How does a small protein hold a surface that is oily in one stretch, polar in the next and charged at both ends? Grease wants grease, hydrogen-bonding groups need partners, and every charge needs an opposite charge or water. The surface here belongs to ribosome-binding factor A from *Rhodovulum*, a protein that helps the small ribosomal subunit mature. The binder is a nanobody, which reaches its target mainly through three loops, CDR1, CDR2 and CDR3. Everything said below about structure and binding is a structural model's prediction: plausible, but not tested in the laboratory.

The target's sequence is: MENIAKAIEEVVRDRFADVRIVRVDVEEGQDHDGDQVFFVRVVFDSEIKDLDAAKLSGITRHLRSRLFDLGDERFPYTRFISQADFEGEAA
The starting nanobody, the first baseline, is: QVQLVESGGGLVQAGGSLRLSCAASGYTSSILSMGWFRQAPGKEREGVAAMILNLDKTLYADSVKGRFTISRDKGKNTVYLQMDSLKPEDTATYYCAAMFDVDFFSEPKHWGQGTQVTVSS

Structure prediction before any mutation:
Amino acid sequence: MENIAKAIEEVVRDRFADVRIVRVDVEEGQDHDGDQVFFVRVVFDSEIKDLDAAKLSGITRHLRSRLFDLGDERFPYTRFISQADFEGEAA
Amino acid sequence: QVQLVESGGGLVQAGGSLRLSCAASGYTSSILSMGWFRQAPGKEREGVAAMILNLDKTLYADSVKGRFTISRDKGKNTVYLQMDSLKPEDTATYYCAAMFDVDFFSEPKHWGQGTQVTVSS
């Protein structure tokens, strides 16, 4: 798990090198079909305009490719949330 | 269970406009992105436009940039596709889709039944 979480974080940080990524949280779980998956939460501390929509739309492909190289077929459901919104949810 | 209901399709002359809407209901709290695919007869389904809801980020296929605009009602899971300057090649069945992932164009799991858009020359 820790190797997988680090690999996911590396893919995210590499693709969004121009964005301040505060943290990348990875949890194991099941989706609505009962399949084993990852839930990935990317917390960023930059303006939303700095997130390139094309890079957002391709992130799952890059994550799946890296996971496949590690022998993992679990789908990485990924969301991005600003640090301000993340702290507001916690409050 | 997510349910998606499209409306607004129809027949229009080239150069005309249509506005599609898609309302999501049911298990909507986990929807992260919504948008539109289209499929013309004999062609593969292709992505048209998407919105990442919590970020209000939009994404368009190159073939529709500057002509189509995706929007939504704030606080609701309803998205709209304003289609201007329509061309005969825009003729297709348009499907609303929703994802529990930021990457709308990967493999959407929740689809509407589709609404037909026909653009005559």

Residues are counted straight along each chain, not by an antibody numbering scheme. In the starting model, the binder's CDR2 covers the oily part: Leu55 and Lys57 lie against the target's Ile48 and Leu51, while Ile52 touches Leu56. CDR3 runs past the target's Thr60, Tyr77 and Thr78, and its Glu107 and Lys109 pair with the target's Arg64 and Asp31. In CDR1, Leu32 rests on the target's Arg79.

Begin in the middle of CDR3, at Asp101. What happens if D101N swaps its acid for the neutral amide of nearly the same size? The mutant is predicted to improve binding, and it becomes the new baseline. Asp101 hydrogen-bonds to the target's Thr60 and to the backbone of Thr78, and touches Phe75 and Tyr77. Asn101 keeps both hydrogen bonds and the Tyr77 contact but loses Phe75, while the neighboring Asp103 gains a hydrogen bond to Thr60. A likely reason is that the amide keeps the hydrogen bonds without having to bury a negative charge.

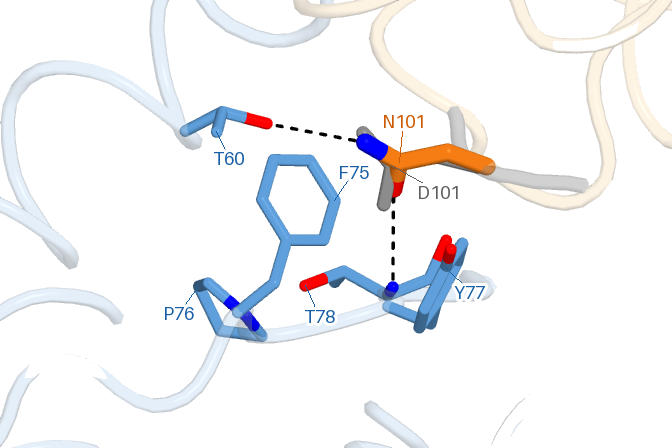
D101N, with the old side chain in gray, the new one in orange and the target's Thr60, Phe75, Pro76, Tyr77 and Thr78 in blue. Only one of the repeated predictions is pictured each time, with dashes for its possible hydrogen bonds; the text counts only contacts that most of the models share.

Now move to CDR1. Can L32D, which puts an acid where there was an oily side chain, do better? This mutant is expected to be a weaker binder, so the baseline stands. Leu32 lies against the target's Arg79; Asp32 forms a salt bridge with that same arginine but no longer packs along it. Perhaps the short side chain gives up more in contact than it earns in charge.

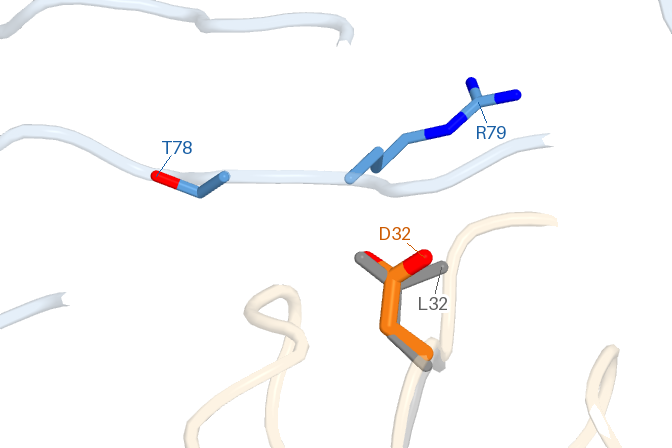
L32D beside the target's Thr78 and Arg79.

In CDR2, does Asn54 need to be polar? N54I tests that with a branched, oily side chain. The mutation is predicted to impair binding by a large margin, and the baseline is kept. The side chain of Asn54 hydrogen-bonds to the backbone of the target's Phe80. Isoleucine cannot make that bond, which probably explains much of the loss, though the model finds no reliable placement for this mutant, so its new contacts cannot be read.

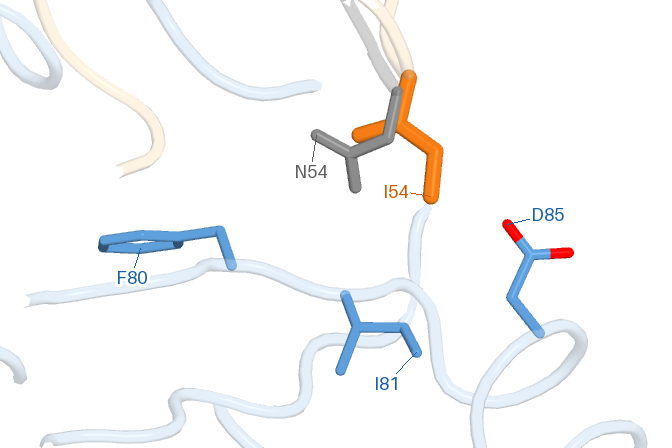
N54I, laid onto the earlier design's pose, near the target's Phe80, Ile81 and Asp85.

Three positions along, is a shorter ring as good as a long, flexible lysine? The mutation is K57H. The modelled interaction gets much weaker, and the mutant is dropped. Lys57 pairs with the target's Asp50, hydrogen-bonds to the backbone of Leu51, and lies against Leu51 and Ala53. His57 only grazes Ile48. The whole pose shifts: Ile52, Asn54 and Leu55 lose contacts with Leu56, Phe80 and Phe44, while Lys109 picks up a salt bridge with Asp35. Histidine is shorter and carries less charge, so it probably cannot replace lysine's reach.

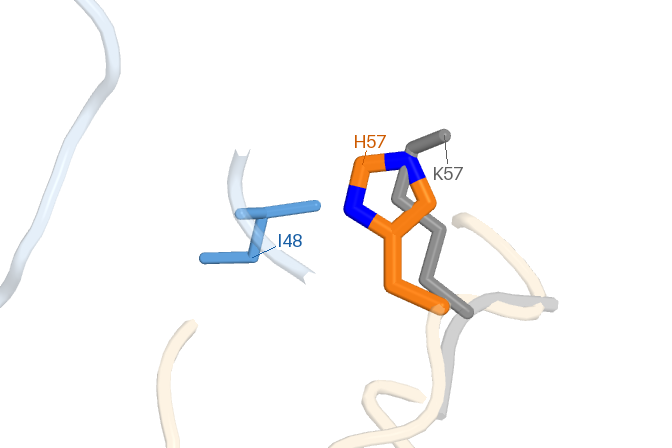
K57H, with the old binder laid onto the new pose, beside the target's Ile48.

Back in CDR3, could a large aromatic ring at position 103 find more to hold than a small acid does? D103Y is predicted to bind more weakly, and the baseline remains. Asp103 nestles against the target's Ser57, Gly58 and Thr60, and hydrogen-bonds to both the side chain and the backbone of Thr60. Tyr103 leaves them for Arg79 and Ile81, in a different pose. The likely cost is the loss of a compact acid that suits this polar spot.

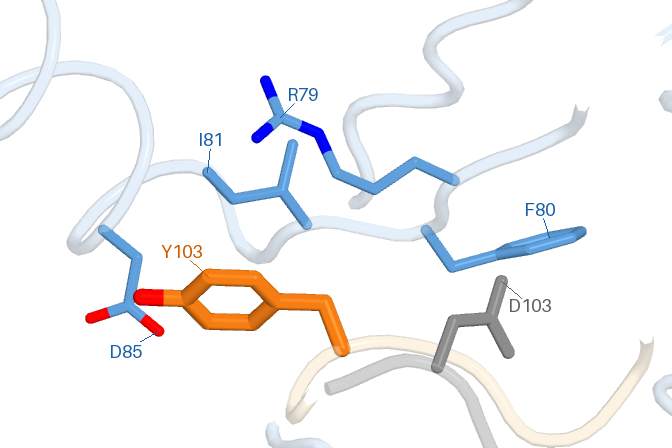
D103Y, with the old binder laid onto the new pose, near the target's Arg79, Phe80, Ile81 and Asp85.

Return to position 32 and keep the acid, but make it one carbon longer. Does L32E fare differently from L32D? It is predicted to bind about as tightly as the baseline, which stays in place. Glu32 forms a salt bridge with the target's Arg79 and, unlike Asp32, still packs against it as Leu32 does. The extra length probably lets it keep the contact that aspartate loses.

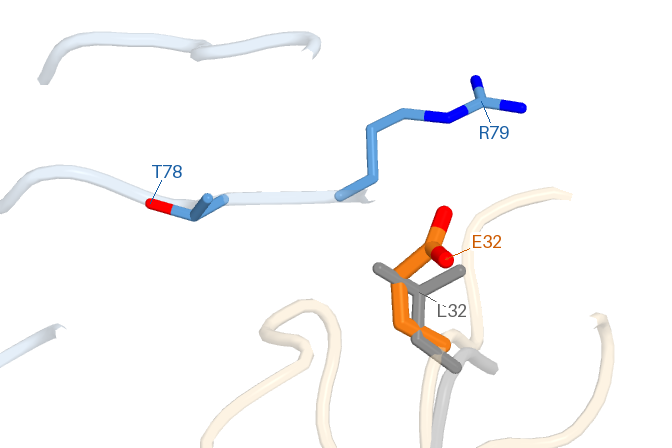
L32E beside the target's Thr78 and Arg79.

What does an aromatic ring contribute at the edge of CDR1? Y27L removes one but leaves an oily side chain. The mutant is expected to be a weaker binder and is not carried forward. Tyr27 packs against the target's His32, whereas Leu27 has no lasting contact with the target, and the binder settles into a different pose. Losing the ring's flat, partly polar surface may be part of the reason, but the change of pose blurs the picture.

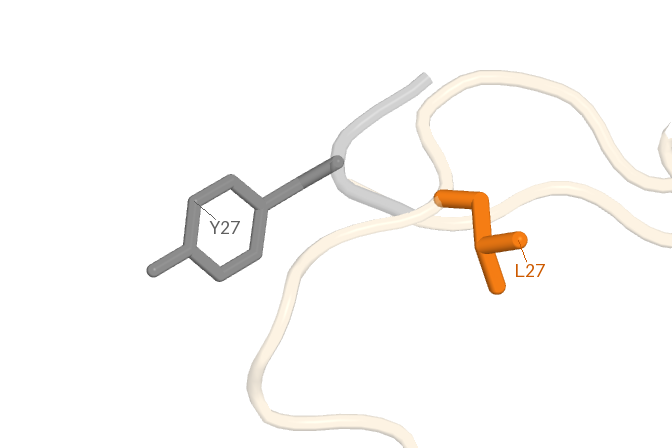
Y27L, with the old binder laid onto the new pose; no target residue is close enough to be drawn.

Near the end of CDR3 sits Pro108, which has no lasting contact with the target. What could a long, positively charged side chain do there? P108R is predicted to improve binding by a large margin, and the baseline now carries D101N/P108R. Arg108 forms salt bridges with the target's Asp31 and Asp35 and lies against Phe75 and Tyr77. Leu55 also gains contact with Leu51. The natural inference is that a positive charge answers two acids.

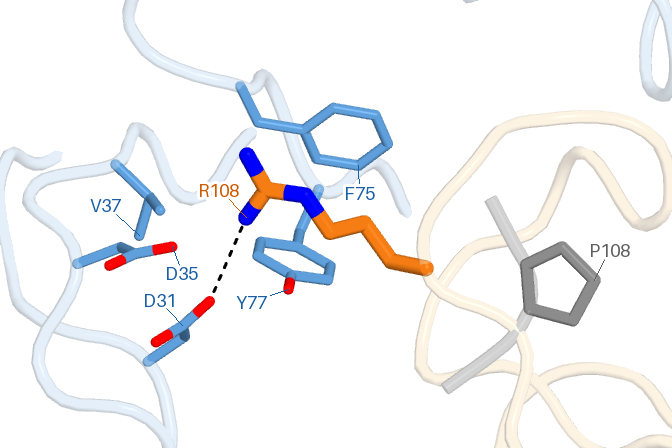
P108R with the target's Asp31, Asp35, Val37, Phe75 and Tyr77.

If a negative charge is tolerated at position 32, what about a positive one facing an arginine? L32K leaves predicted binding about level with the baseline, which is retained. Lys32 still packs along the target's Arg79 despite the like charge. In CDR2, Leu55 and Lys57 lose their contacts with Ile48. The contact kept along Arg79 may offset the repulsion.

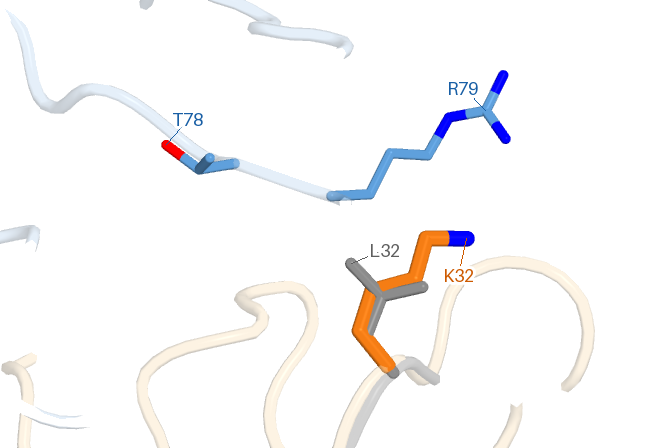
L32K beside the target's Thr78 and Arg79.

Position 103 took a tyrosine poorly. Is a smaller oily side chain easier to fit? With D103L the modelled interaction gets far weaker, and the baseline holds. The contacts of Asp103 with Ser57, Gly58 and Thr60 vanish, along with its hydrogen bonds to Thr60, and Leu103 touches Phe80 in a different pose. Leucine has no polar group to offer Thr60, which fits the loss.

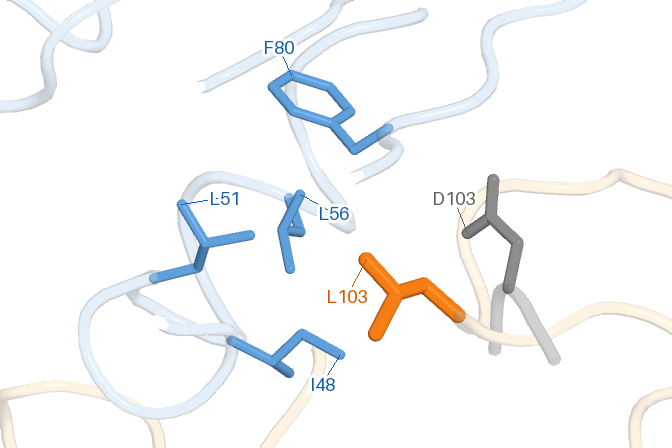
D103L, with the old binder laid onto the new pose, near the target's Ile48, Leu51, Leu56 and Phe80.

Is it the charge of Arg108 that matters, or simply its bulk? R108L keeps an oily side chain there and removes the charge. The mutant is predicted to bind much more weakly, so Arg108 stays. Leu108 still packs against the target's Phe75 and Tyr77, but both salt bridges, to Asp31 and Asp35, are gone. In CDR2, Leu55 loses Ile48 and Leu51, and Lys57 trades a hydrogen bond to the backbone of Ile48 for a salt bridge with Asp50. Since the packing at 108 survives, the missing charge is the likeliest cause.

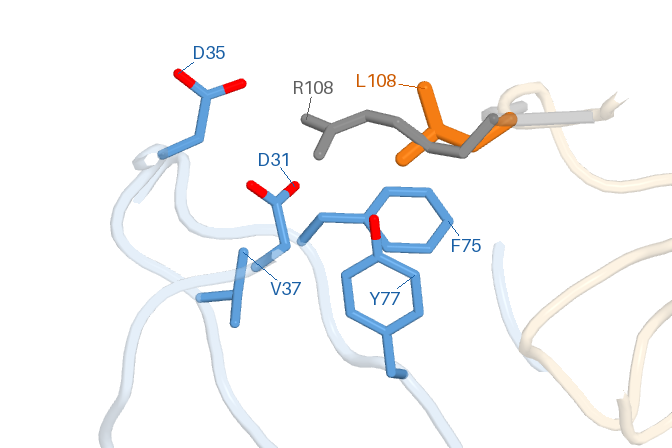
R108L with the target's Asp31, Asp35, Val37, Phe75 and Tyr77.

Asn101 sits close to a tyrosine of the target. Would a tyrosine of its own stack up better? N101Y is predicted to impair binding severely, and the baseline is unchanged. Asn101 hydrogen-bonds to Thr60 and to the backbone of Thr78, and touches Tyr77. For Tyr101 the model offers no trustworthy placement, so no new contacts can be claimed. The ring is probably too big for a spot that suits a compact amide.

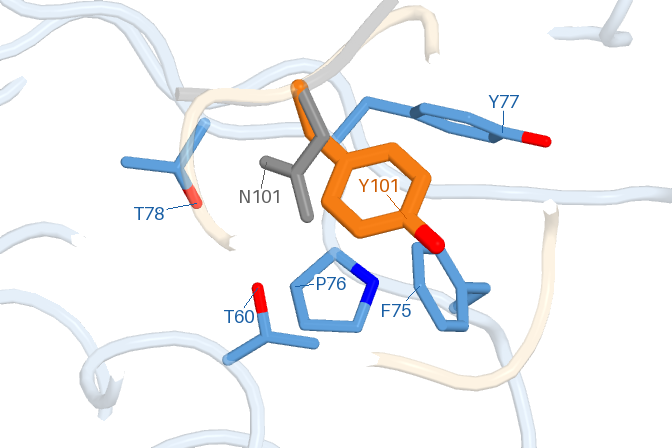
N101Y with the target's Thr60, Phe75, Pro76, Tyr77 and Thr78.

Can a small polar residue be traded for a small oily one? S106V asks this in CDR3. The mutant is expected to be a weaker binder and goes no further. Ser106 touches Thr60; Val106 keeps that contact and adds Phe75, while the neighboring Phe105 loses Ser57. By contact alone this looks close to an even trade, so the contacts do not really explain the drop.

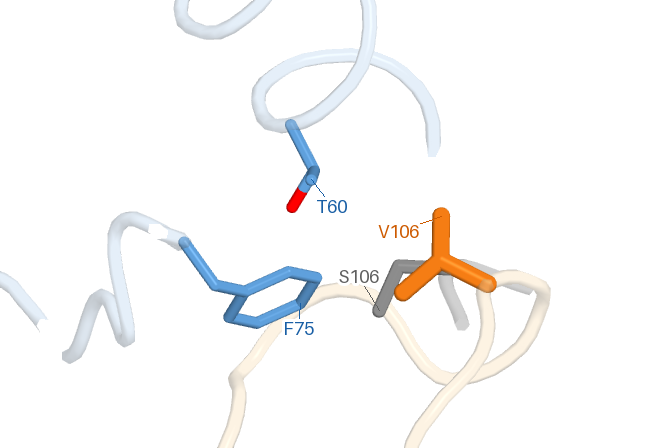
S106V with the target's Thr60 and Phe75.

Next door, how much does the ring of Phe105 matter? F105M replaces it with a flexible, oily chain. Predicted binding is essentially unchanged, and the baseline stays. Phe105 packs against Ser57, which Met105 only brushes. Leu55 loses Leu51, and Glu107 loses its contact with Phe75. The model seems not to rely heavily on the ring, perhaps because methionine is also oily and of similar size.

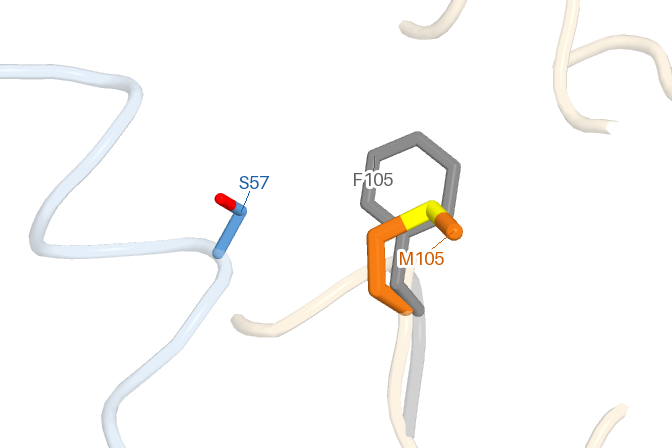
F105M beside the target's Ser57.

Does position 108 need arginine itself, or will another long positive side chain serve? R108K comes out about equal to the baseline, which keeps its arginine. Lys108 makes the same salt bridges with Asp31 and Asp35 and the same contacts with Phe75 and Tyr77. Shared charge and reach probably explain the tie.

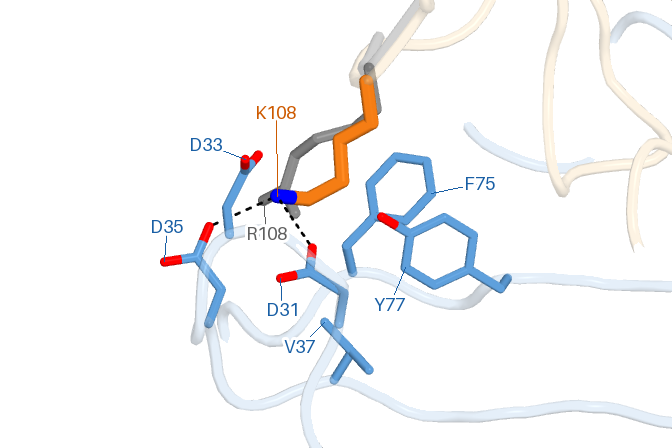
R108K with the target's Asp31, Asp33, Asp35, Val37, Phe75 and Tyr77.

Last, can a straight oily chain stand in for a branched one in CDR2? I52M is predicted to bind about as well as the baseline, and is not adopted. Met52 packs against the target's Leu56 just as Ile52 does. Around it, Leu55 and Lys57 lose Ile48, while Leu55 gains Phe80 and Lys57 gains a salt bridge with Asp50. One oily side chain replacing another probably accounts for the even result.

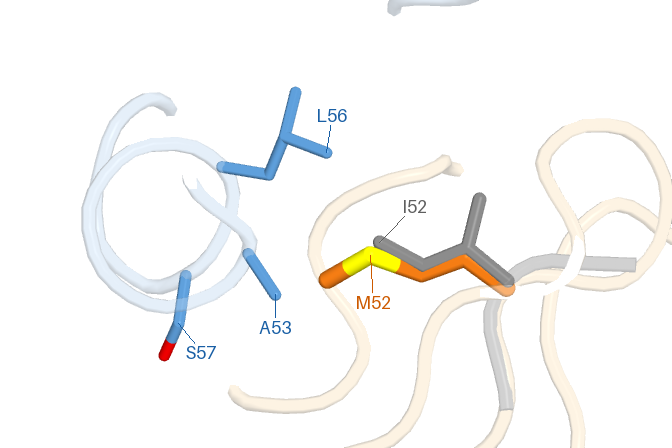
I52M with the target's Ala53, Leu56 and Ser57.

The best design is therefore the baseline with D101N/P108R, expected to be a far stronger binder than the starting nanobody.

Its sequence is: QVQLVESGGGLVQAGGSLRLSCAASGYTSSILSMGWFRQAPGKEREGVAAMILNLDKTLYADSVKGRFTISRDKGKNTVYLQMDSLKPEDTATYYCAAMFNVDFFSERKHWGQGTQVTVSS

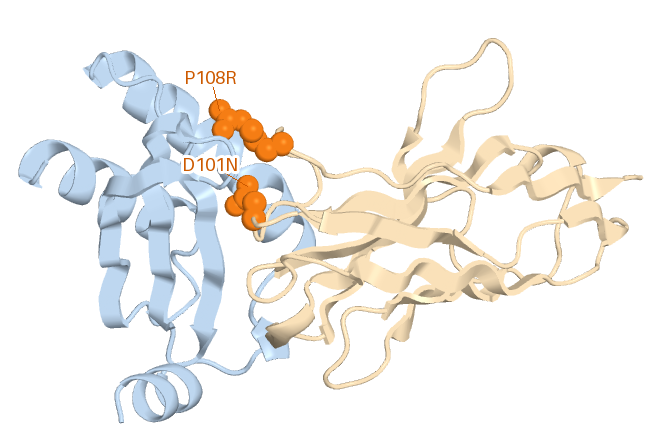
The whole final complex, with the target in pale blue, the binder in pale orange and the side chains that differ from the start as orange spheres.

What does this target want from a binder? The predictions favor a long, positive side chain at 108, facing Asp31 and Asp35: arginine and lysine do equally well, and leucine, with its packing but no charge, does not. At 101 they favor a compact, neutral amide that hydrogen-bonds to Thr60 and the Thr78 backbone, and they disfavor a bulky ring. At 103 they favor a small acid beside Thr60 over tyrosine or leucine, though both replacements also change the pose. In CDR2, they favor asparagine at 54 and lysine at 57, each judged from a single, heavily penalized replacement, while position 52 needs only an oily side chain against Leu56. Position 32 accepts leucine, glutamate or lysine, all of which lie along Arg79, but not the shorter aspartate. Position 105 tolerates methionine, serine is preferred to valine at 106 for reasons the contacts leave open, and tyrosine is preferred to leucine at 27. The mistakes to avoid, as predicted, are putting oily or bulky groups where Thr60 and the Phe80 backbone want polar partners, and leaving the acids at Asp31 and Asp35 without a positive charge.